The target is bacterial single-stranded DNA-binding protein.

Target sequence: MLNKVMMTGRLTSEPVLTTEDDMRYCKFGIAVEQPKRRGIDTVGTDNFNCIAVEDNARAVNYLYSKGKQITFVGSLRKDANDSAVIVVEELHFSNKFTVKADVETGQIF

Starting minibinder sequence: GLEELLELIKEKGYLAMIELDKEKNELTVTIENPSEEVKEKVREILKEILASNSEEEKEKLIEELEKNSYEKNVFIIVFSN

Predicted starting complex, target first:
């Protein structure tokens, strides 16, 4: 079944890496600006709870901090308390530059 | 070396990933939205890092990557499939 969330927002909390029962995870909040409306000077925000696991947990913990902008694809799930949580699945860099190298030959692609 | 690459990334505030696939012997560096100047510097630094292609230098590279795995703004992962 289709369950995909795509968003850009700013972290509202420090993404602390935690290990429980041999699973690594990182919980954090995200603030997403609501669409700007004509005649309204303030921009509302929506706050969501997010979690990343394993390699994604390490990546979020290493790359992001409270207040930093993050873009990702994920899915909408429920936590143990039946509360909505967004699970991070793919981190997306803007205008990314990638270089590959063969360590055996030293060739750069 | 690797320290030079990490300093370049940190000094400019870039987000980056460095991945080493041990099975494919493939090193991948990904940087978010770098300038053209930084792109050229990254290529130059990688050439210097890989100037030797001995098994000893590969093991040293792996050790350096694992040692620096929690650098701020950089996600470093060494893996086998």
């Amino acid at each position: 079944m289709l369950n995909k969330v795509m968003m850009t927002g700013r972290l509202t909390s420090e993404p602390v890496l935690t290990t429980e029962d041999d699973m690594r995870y990182c919980k954090f909040g995200i603030a997403v600006e609501q669409p700007k409306r004509r005649g309204i000077d303030t921009v509302g925000t929506d706050n969501f709870n997010c979690i990343a696991v394993e390699d994604n947990a390490r990546a979020v913990n290493y790359l992001y901090s409270k207040g930093k902008q993050i873009t990702f694809v994920g899915s909408l799930r429920k936590d143990a308390n039946d509360s909505a949580v967004i699970v991070v699945e793919e981190l997306h860099f803007s205008n990314k530059f990638t270089v590959k190298a063969d360590v055996e030959t030293g060739q750069i692609f | 070396g690797l320290e030079e690459l990490l300093e370049l990334i940190k000094e400019k505030g870039y987000l980056a990933m460095i991945e080493l696939d041990k099975e494919k012997n493939e090193l991948t560096v990904t940087i978010e939205n770098p300038s053209e100047e930084v792109k050229e510097k990254v290529r130059e630094i990688l050439k210097e890092i890989l100037a030797s292609n001995s098994e000893e230098e590969k093991e040293k590279l792996i050790e350096e990557l694992e040692k620096n795995s929690y650098e701020k703004n950089v996600f470093i992962i060494v893996f086998s499939n």

All structures and binding outcomes here are computed predictions, and none has been measured in an experiment.

## Variant 1: L15I + F75K

For the binder mutations L15I + F75K, the predicted result is a loss of binding relative to the starting design, which stays the reference (the best design so far). In strand 1, I15 keeps the leucine's contacts with target L63, Y64, K68 and F93. In strand 3, F75 lies against target R58, A59, Y62 and L63, whereas K75 retains only A59 and L63. Hydrogen bonds to target R58 and S94 also disappear. Lysine probably suits this largely nonpolar patch poorly, though either mutation could contribute.

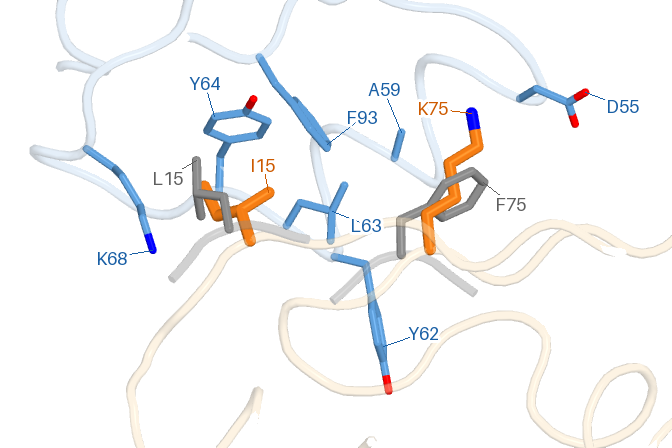
F75K and L15I near target A59, L63, Y64 and F93, with old side chains gray, new ones orange and target residues blue. Throughout, dashed lines are the polar contacts of just the one model drawn; the description keeps to bonds found in a majority of the models.

## Variant 2: A16S + L27S

With A16S + L27S, predicted binding moves sharply downward. In the reference, binder A16 only grazes target L63 and F93, while L27 in strand 2 pairs its backbone with target A101. The variant cannot be placed reliably on the target. Serine can make the same backbone bond, so the cost may lie in losing nonpolar side chains that support the binder's fold.

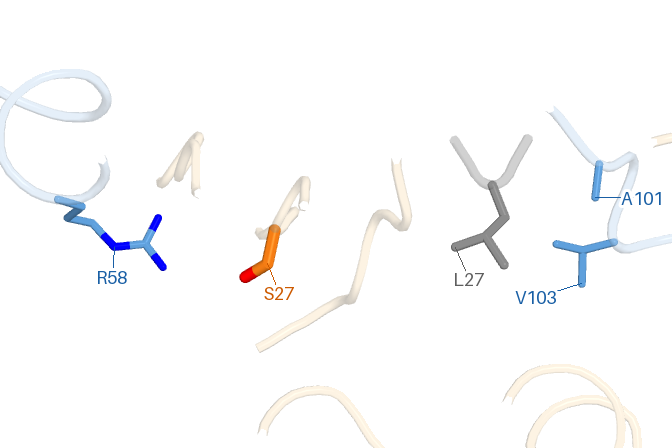
L27S laid onto the reference pose, with target R58, A101 and V103.

## Variant 3: I31W + K39Y

Introducing I31W + K39Y greatly decreases predicted affinity. Both original residues meet target F97, I31 through a backbone hydrogen bond from strand 2 and K39 through packing from helix 2. No dependable complex emerges, possibly because two large rings crowd the space around that phenylalanine.

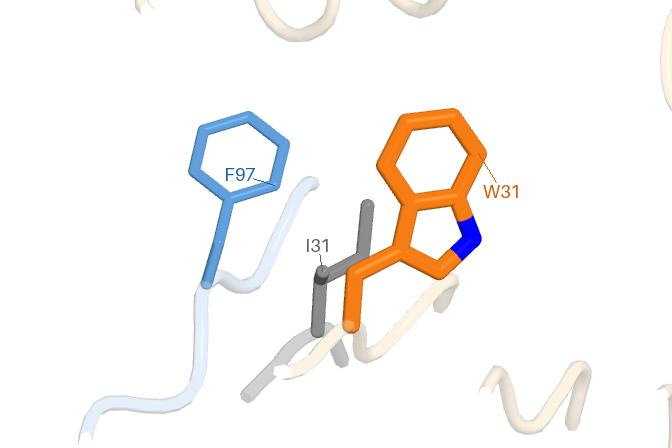
I31W beside target F97.

## Variant 4: I31V + F75H

For I31V + F75H, the modelled result is weaker binding than the reference. V31 preserves the backbone bond to target F97, but H75 loses the phenylalanine's contact with target A59. The salt bridge from binder E26 to target K100 also goes, as does packing of E32 against target S94. A smaller, more polar ring may cover the target helix less well, although its effect is not isolated.

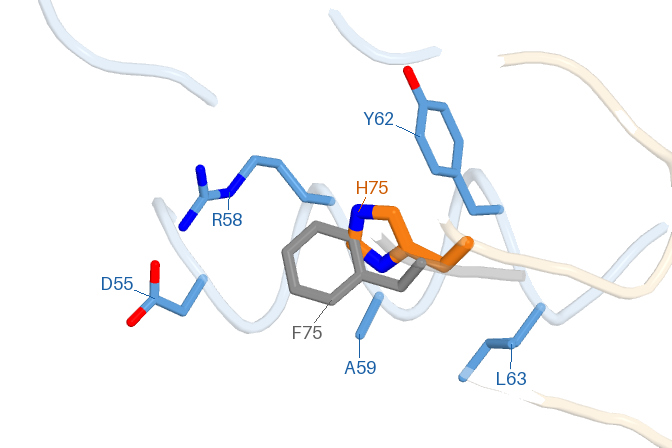
F75H with target D55, R58, A59, Y62 and L63.

## Variant 5: N25K + Y70I

N25K + Y70I shifts predicted binding downward. In the reference, N25 in strand 2 bonds to the backbone of target V103 and hydrogen-bonds to target E104, while binder loop residue Y70 rests against target Y62. Lysine beside a glutamate looks attractive on paper, but the variant's placement is too uncertain to show whether they pair.

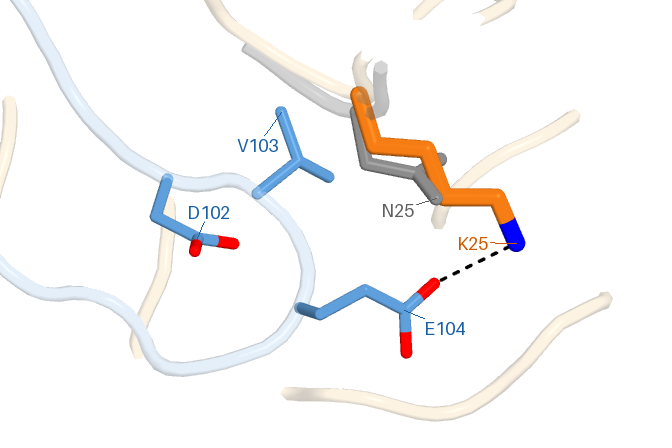
N25K near target D102, V103 and E104.

## Variant 6: I31W + V42W

Introducing I31W + V42W strongly reduces expected affinity. Binder V42 in helix 2 touches target F97, the residue whose backbone pairs with binder I31. The variant has no trustworthy bound arrangement. Crowding between strand and helix is again plausible, but I31W comes with another aromatic substitution both times and cannot take the blame alone.

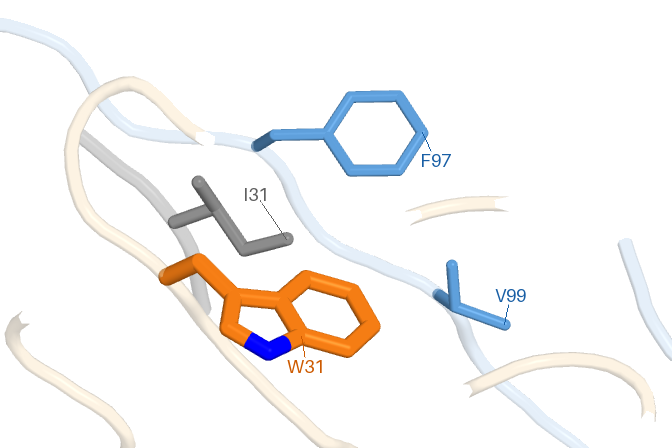
I31W with target F97 and V99.

## Variant 7: E32R + F75K

The prediction for E32R + F75K is a loss of binding against the reference. Binder E32, at the end of strand 2, normally contacts target F93 and hydrogen-bonds to the backbone of target S94. The pair reverses this residue's charge and removes the ring at binder position 75. Either might matter, and the new contacts are unresolved.

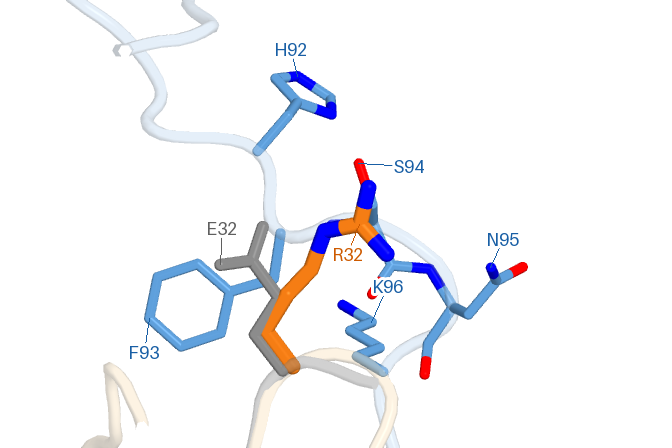
E32R laid onto the reference pose, along target H92 to K96.

## Variant 8: P34I + N73Y

With P34I + N73Y, computed binding falls steeply. Both positions lie in binder loops: P34 leans on target F97, and N73 makes a backbone bond to target Y62. Proline and asparagine often support particular turn shapes, so replacing them may distort the loops, though there is no reliable pose to confirm it.

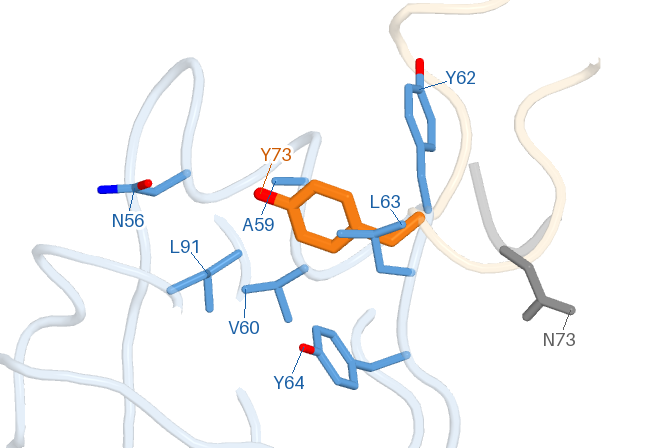
N73Y laid onto the reference pose, near target A59, Y62, L63 and Y64.

## Variant 9: L46A + K47I

Introducing L46A + K47I lowers predicted affinity by a large margin. In helix 2 of the reference, L46 meets target V99 and K47 meets target I108. The variant's position is uncertain. Alanine may leave a hydrophobic gap, and isoleucine, branched close to the backbone, may be a poor substitute for flexible lysine.

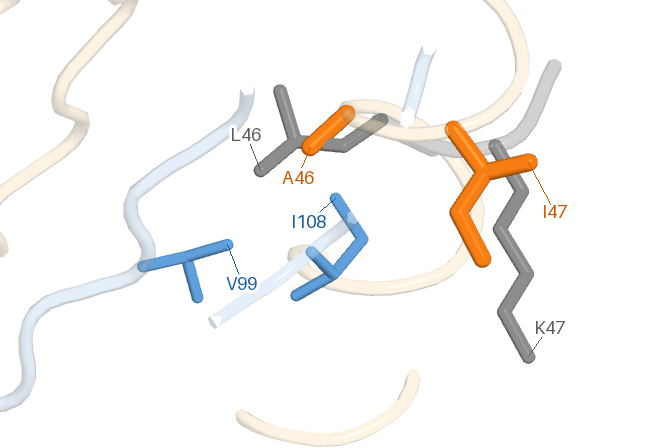
L46A and K47I with target V99 and I108.

## Variant 10: N53K + F75W

For N53K + F75W, modelled binding comes out below the reference. In its loop, K53 hydrogen-bonds to the backbone of target T105 instead of E104, and binder L50 gains contact with target A101. W75 keeps target A59 and L63 but loses R58 and Y62, and backbone bonds from binder N33 and I76 vanish. The larger ring thus reaches less of the helix, suggesting that shape matters more than size.

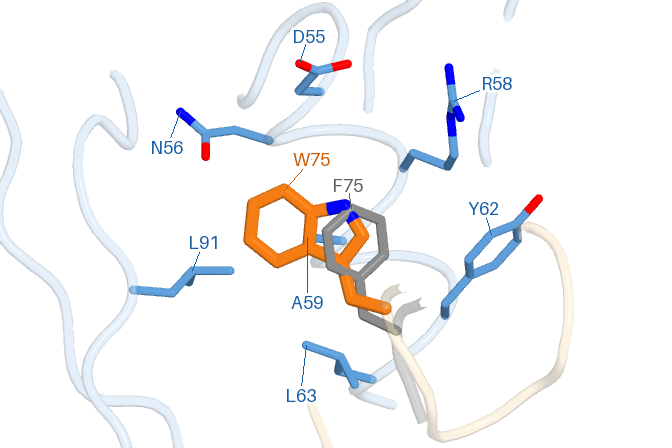
F75W with target R58, A59, Y62 and L63.

## Variant 11: A16Y + E32A

A16Y + E32A sends predicted binding far downward. Tyrosine adds bulk in strand 1, where alanine just reaches target L63 and F93, while A32 lacks the side chain that bonds to target S94. Crowding and a missing hydrogen bond are both candidate causes, but the complex is too uncertain to separate them.

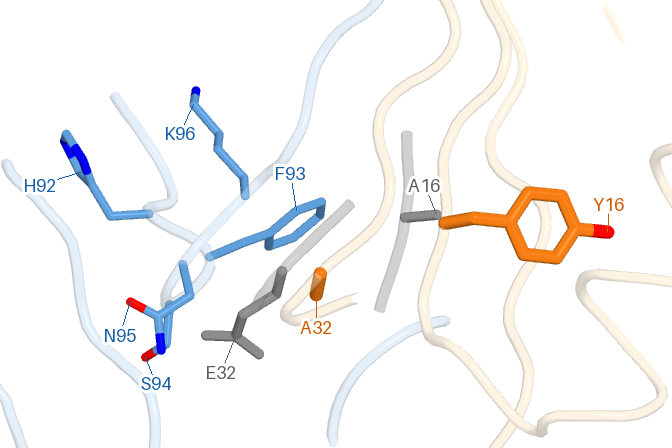
E32A and A16Y near target H92 to K96.

## Variant 12: E32P + V42A

Introducing E32P + V42A greatly weakens computed affinity, and no clear binding mode remains. Proline lacks a backbone NH and could disturb strand 2 where it meets target F93 and S94. Alanine also trims the helix 2 side chain that lies against target F97.

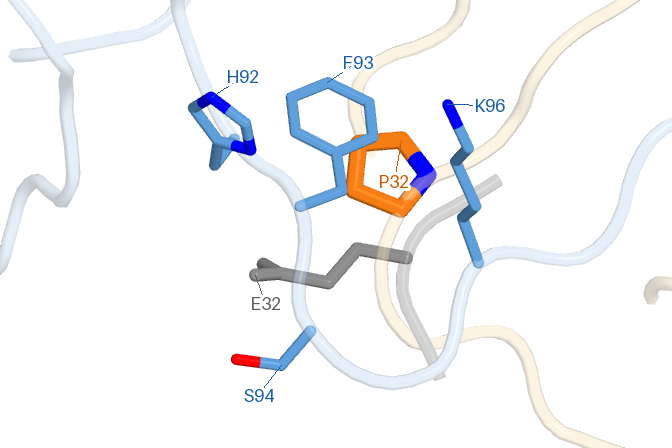
E32P laid onto the reference pose, with target H92, F93, S94 and K96.

## Variant 13: T30W + E32M

The expected result for T30W + E32M is a loss of binding. In the reference, both strand 2 residues touch target F93, and T30 also meets target K96. The variant cannot be positioned with confidence. Extra hydrophobic surface may fail to repay the bulk of tryptophan or the removal of glutamate's hydrogen bond.

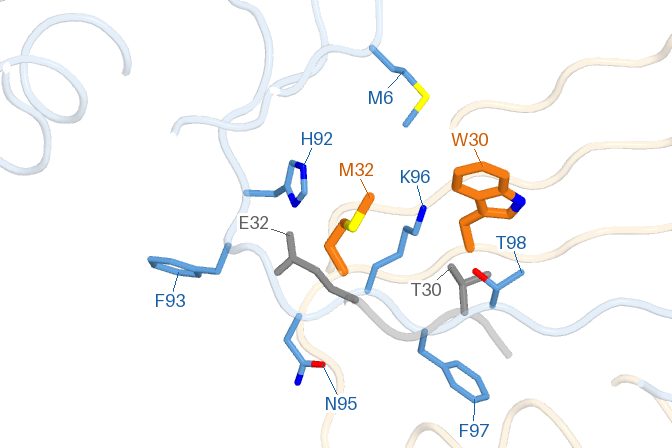
T30W and E32M near target H92, F93, K96 and T98.

## Variant 14: N25M + I77K

With N25M + I77K, predicted binding moves sharply upward, and this variant becomes the reference. M25 keeps the backbone bond to target V103 and the packing against E104, trading its E104 hydrogen bond for packing against V103. In strand 3, I77 scarcely reaches target D55 and R58, whereas K77 forms a salt bridge with D55.

Elsewhere, binder M17 gains contact with target L91, binder K58 packs against target E104, and the backbone of binder S69 bonds to target R58. Some contacts lapse, including those of binder E26 with target K100 and binder F75 with target Y62. Added nonpolar packing and a complementary charge plausibly explain the gain, but neither mutation can be credited alone.

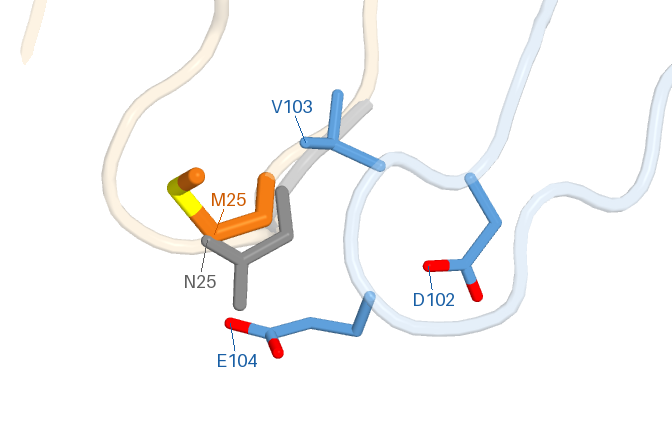
N25M with target D102, V103 and E104.

## Variant 15: K39A + L61R

Introducing K39A + L61R into the new reference decreases predicted affinity. A39 still touches target F97, but R61 in helix 3 has no stable target contact, whereas leucine rests on target V103. Binder K58 loses its salt bridge to target E104, and S69 its bond to target R58. Replacing a hydrophobic contact with a charge seems the likelier cause, though it is not tested separately.

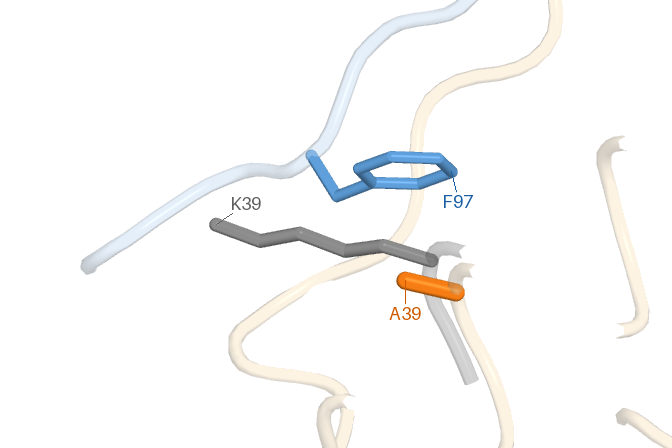
K39A beside target F97.

## Variant 16: N33D + E71Q

For N33D + E71Q, the computed result is a gain in binding, and both loop mutations join the reference. D33 keeps the backbone bonds to target S94 and N95 but drops asparagine's additional hydrogen bond to N95. Q71, like the glutamate before it, only brushes target Y62. Nearby, binder Y70 and F75 gain packing against Y62, while S69 loses its bond to target R58. The mutated residues' own contacts do not explain the improvement, which may be indirect.

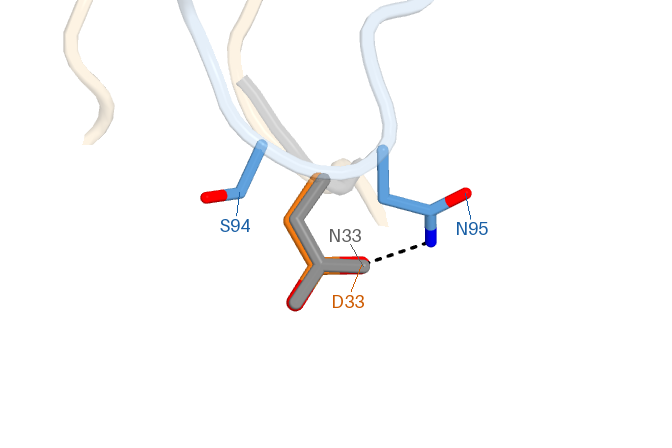
N33D with target S94 and N95.

## Variant 17: K39V + N53E

K39V + N53E leaves predicted binding about level, so neither mutation is carried forward. V39 maintains contact with target F97. N53 only skims target E104 to G106, and E53 makes no lasting contact. Target E104 loses both its salt bridge with binder K58 and its unfavorable closeness to binder E55, changes that may offset each other.

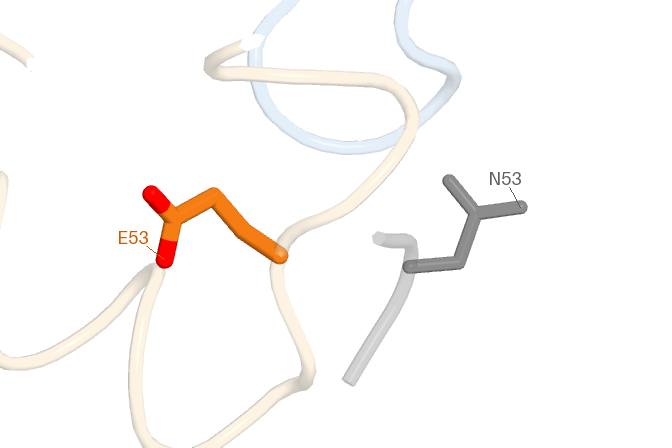
N53E with the old binder laid onto the new pose and no target residue close enough to draw.

## Variant 18: Y70F + F75Y

Introducing Y70F + F75Y lowers modelled affinity. F70 still lies against target Y62. Y75 gains a hydrogen bond to target R58 and keeps most of the phenylalanine's packing, but loses target D55. Binder K72 gains a bond to the backbone of target N61, and binder E55 is no longer close to the like charge of target E104. These mostly favorable-looking changes do not account for the loss.

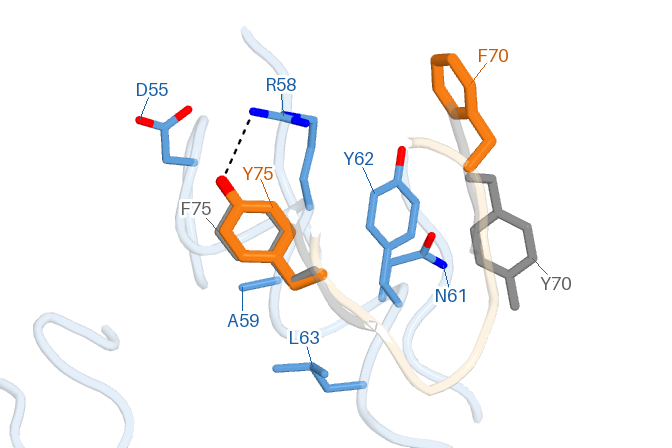
F75Y and Y70F near target D55, R58, N61 and Y62.

## The final design

The best design is variant 16, which carries N25M + N33D + E71Q + I77K. Its interface is confidently modelled, and it is predicted to bind far better than the start.

Final sequence: GLEELLELIKEKGYLAMIELDKEKMELTVTIEDPSEEVKEKVREILKEILASNSEEEKEKLIEELEKNSYQKNVFIKVFSN

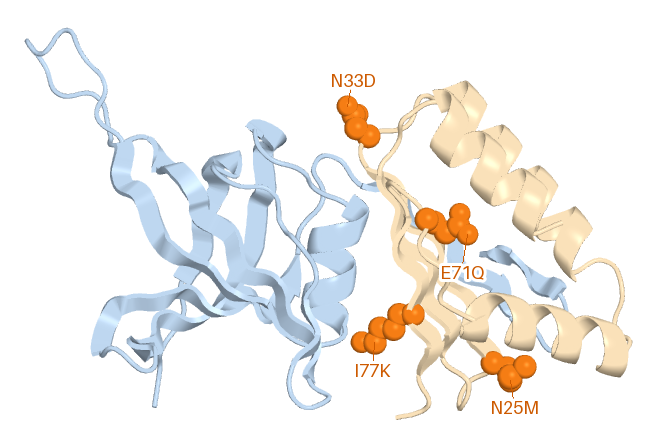
The final complex, with the target pale blue, the binder pale orange and side chains that differ from the start as orange spheres.

## What this target wants from a binder

The predictions favor a binder strand paired with the target's S94 to V103 stretch, through backbone bonds from binder positions 25, 27, 29, 31 and 33. Nonpolar side chains surround this pairing: binder P34 and V42 meet target F97, L46 meets target V99, and M25 and L50 meet target V103. Binder L15, M17, T30 and E32 gather around target F93. Binder position 39 looks more permissive, since lysine, alanine and valine all reach target F97.

On the target helix spanning D55 to L63, the favored binder offers phenylalanine at 75, tyrosine at 70 and a positive charge at 77, opposite target D55. The evidence supports M25 with K77, and D33 with Q71, only as pairs.

With the same caution about paired mutations, the predictions argue against adding large rings around target F97, shrinking binder L27, V42 or L46, putting a charge at binder position 61, or replacing the loop residues P34 and N73 together. Every variant that replaces binder E32 or F75 is predicted to bind worse, so both are best retained.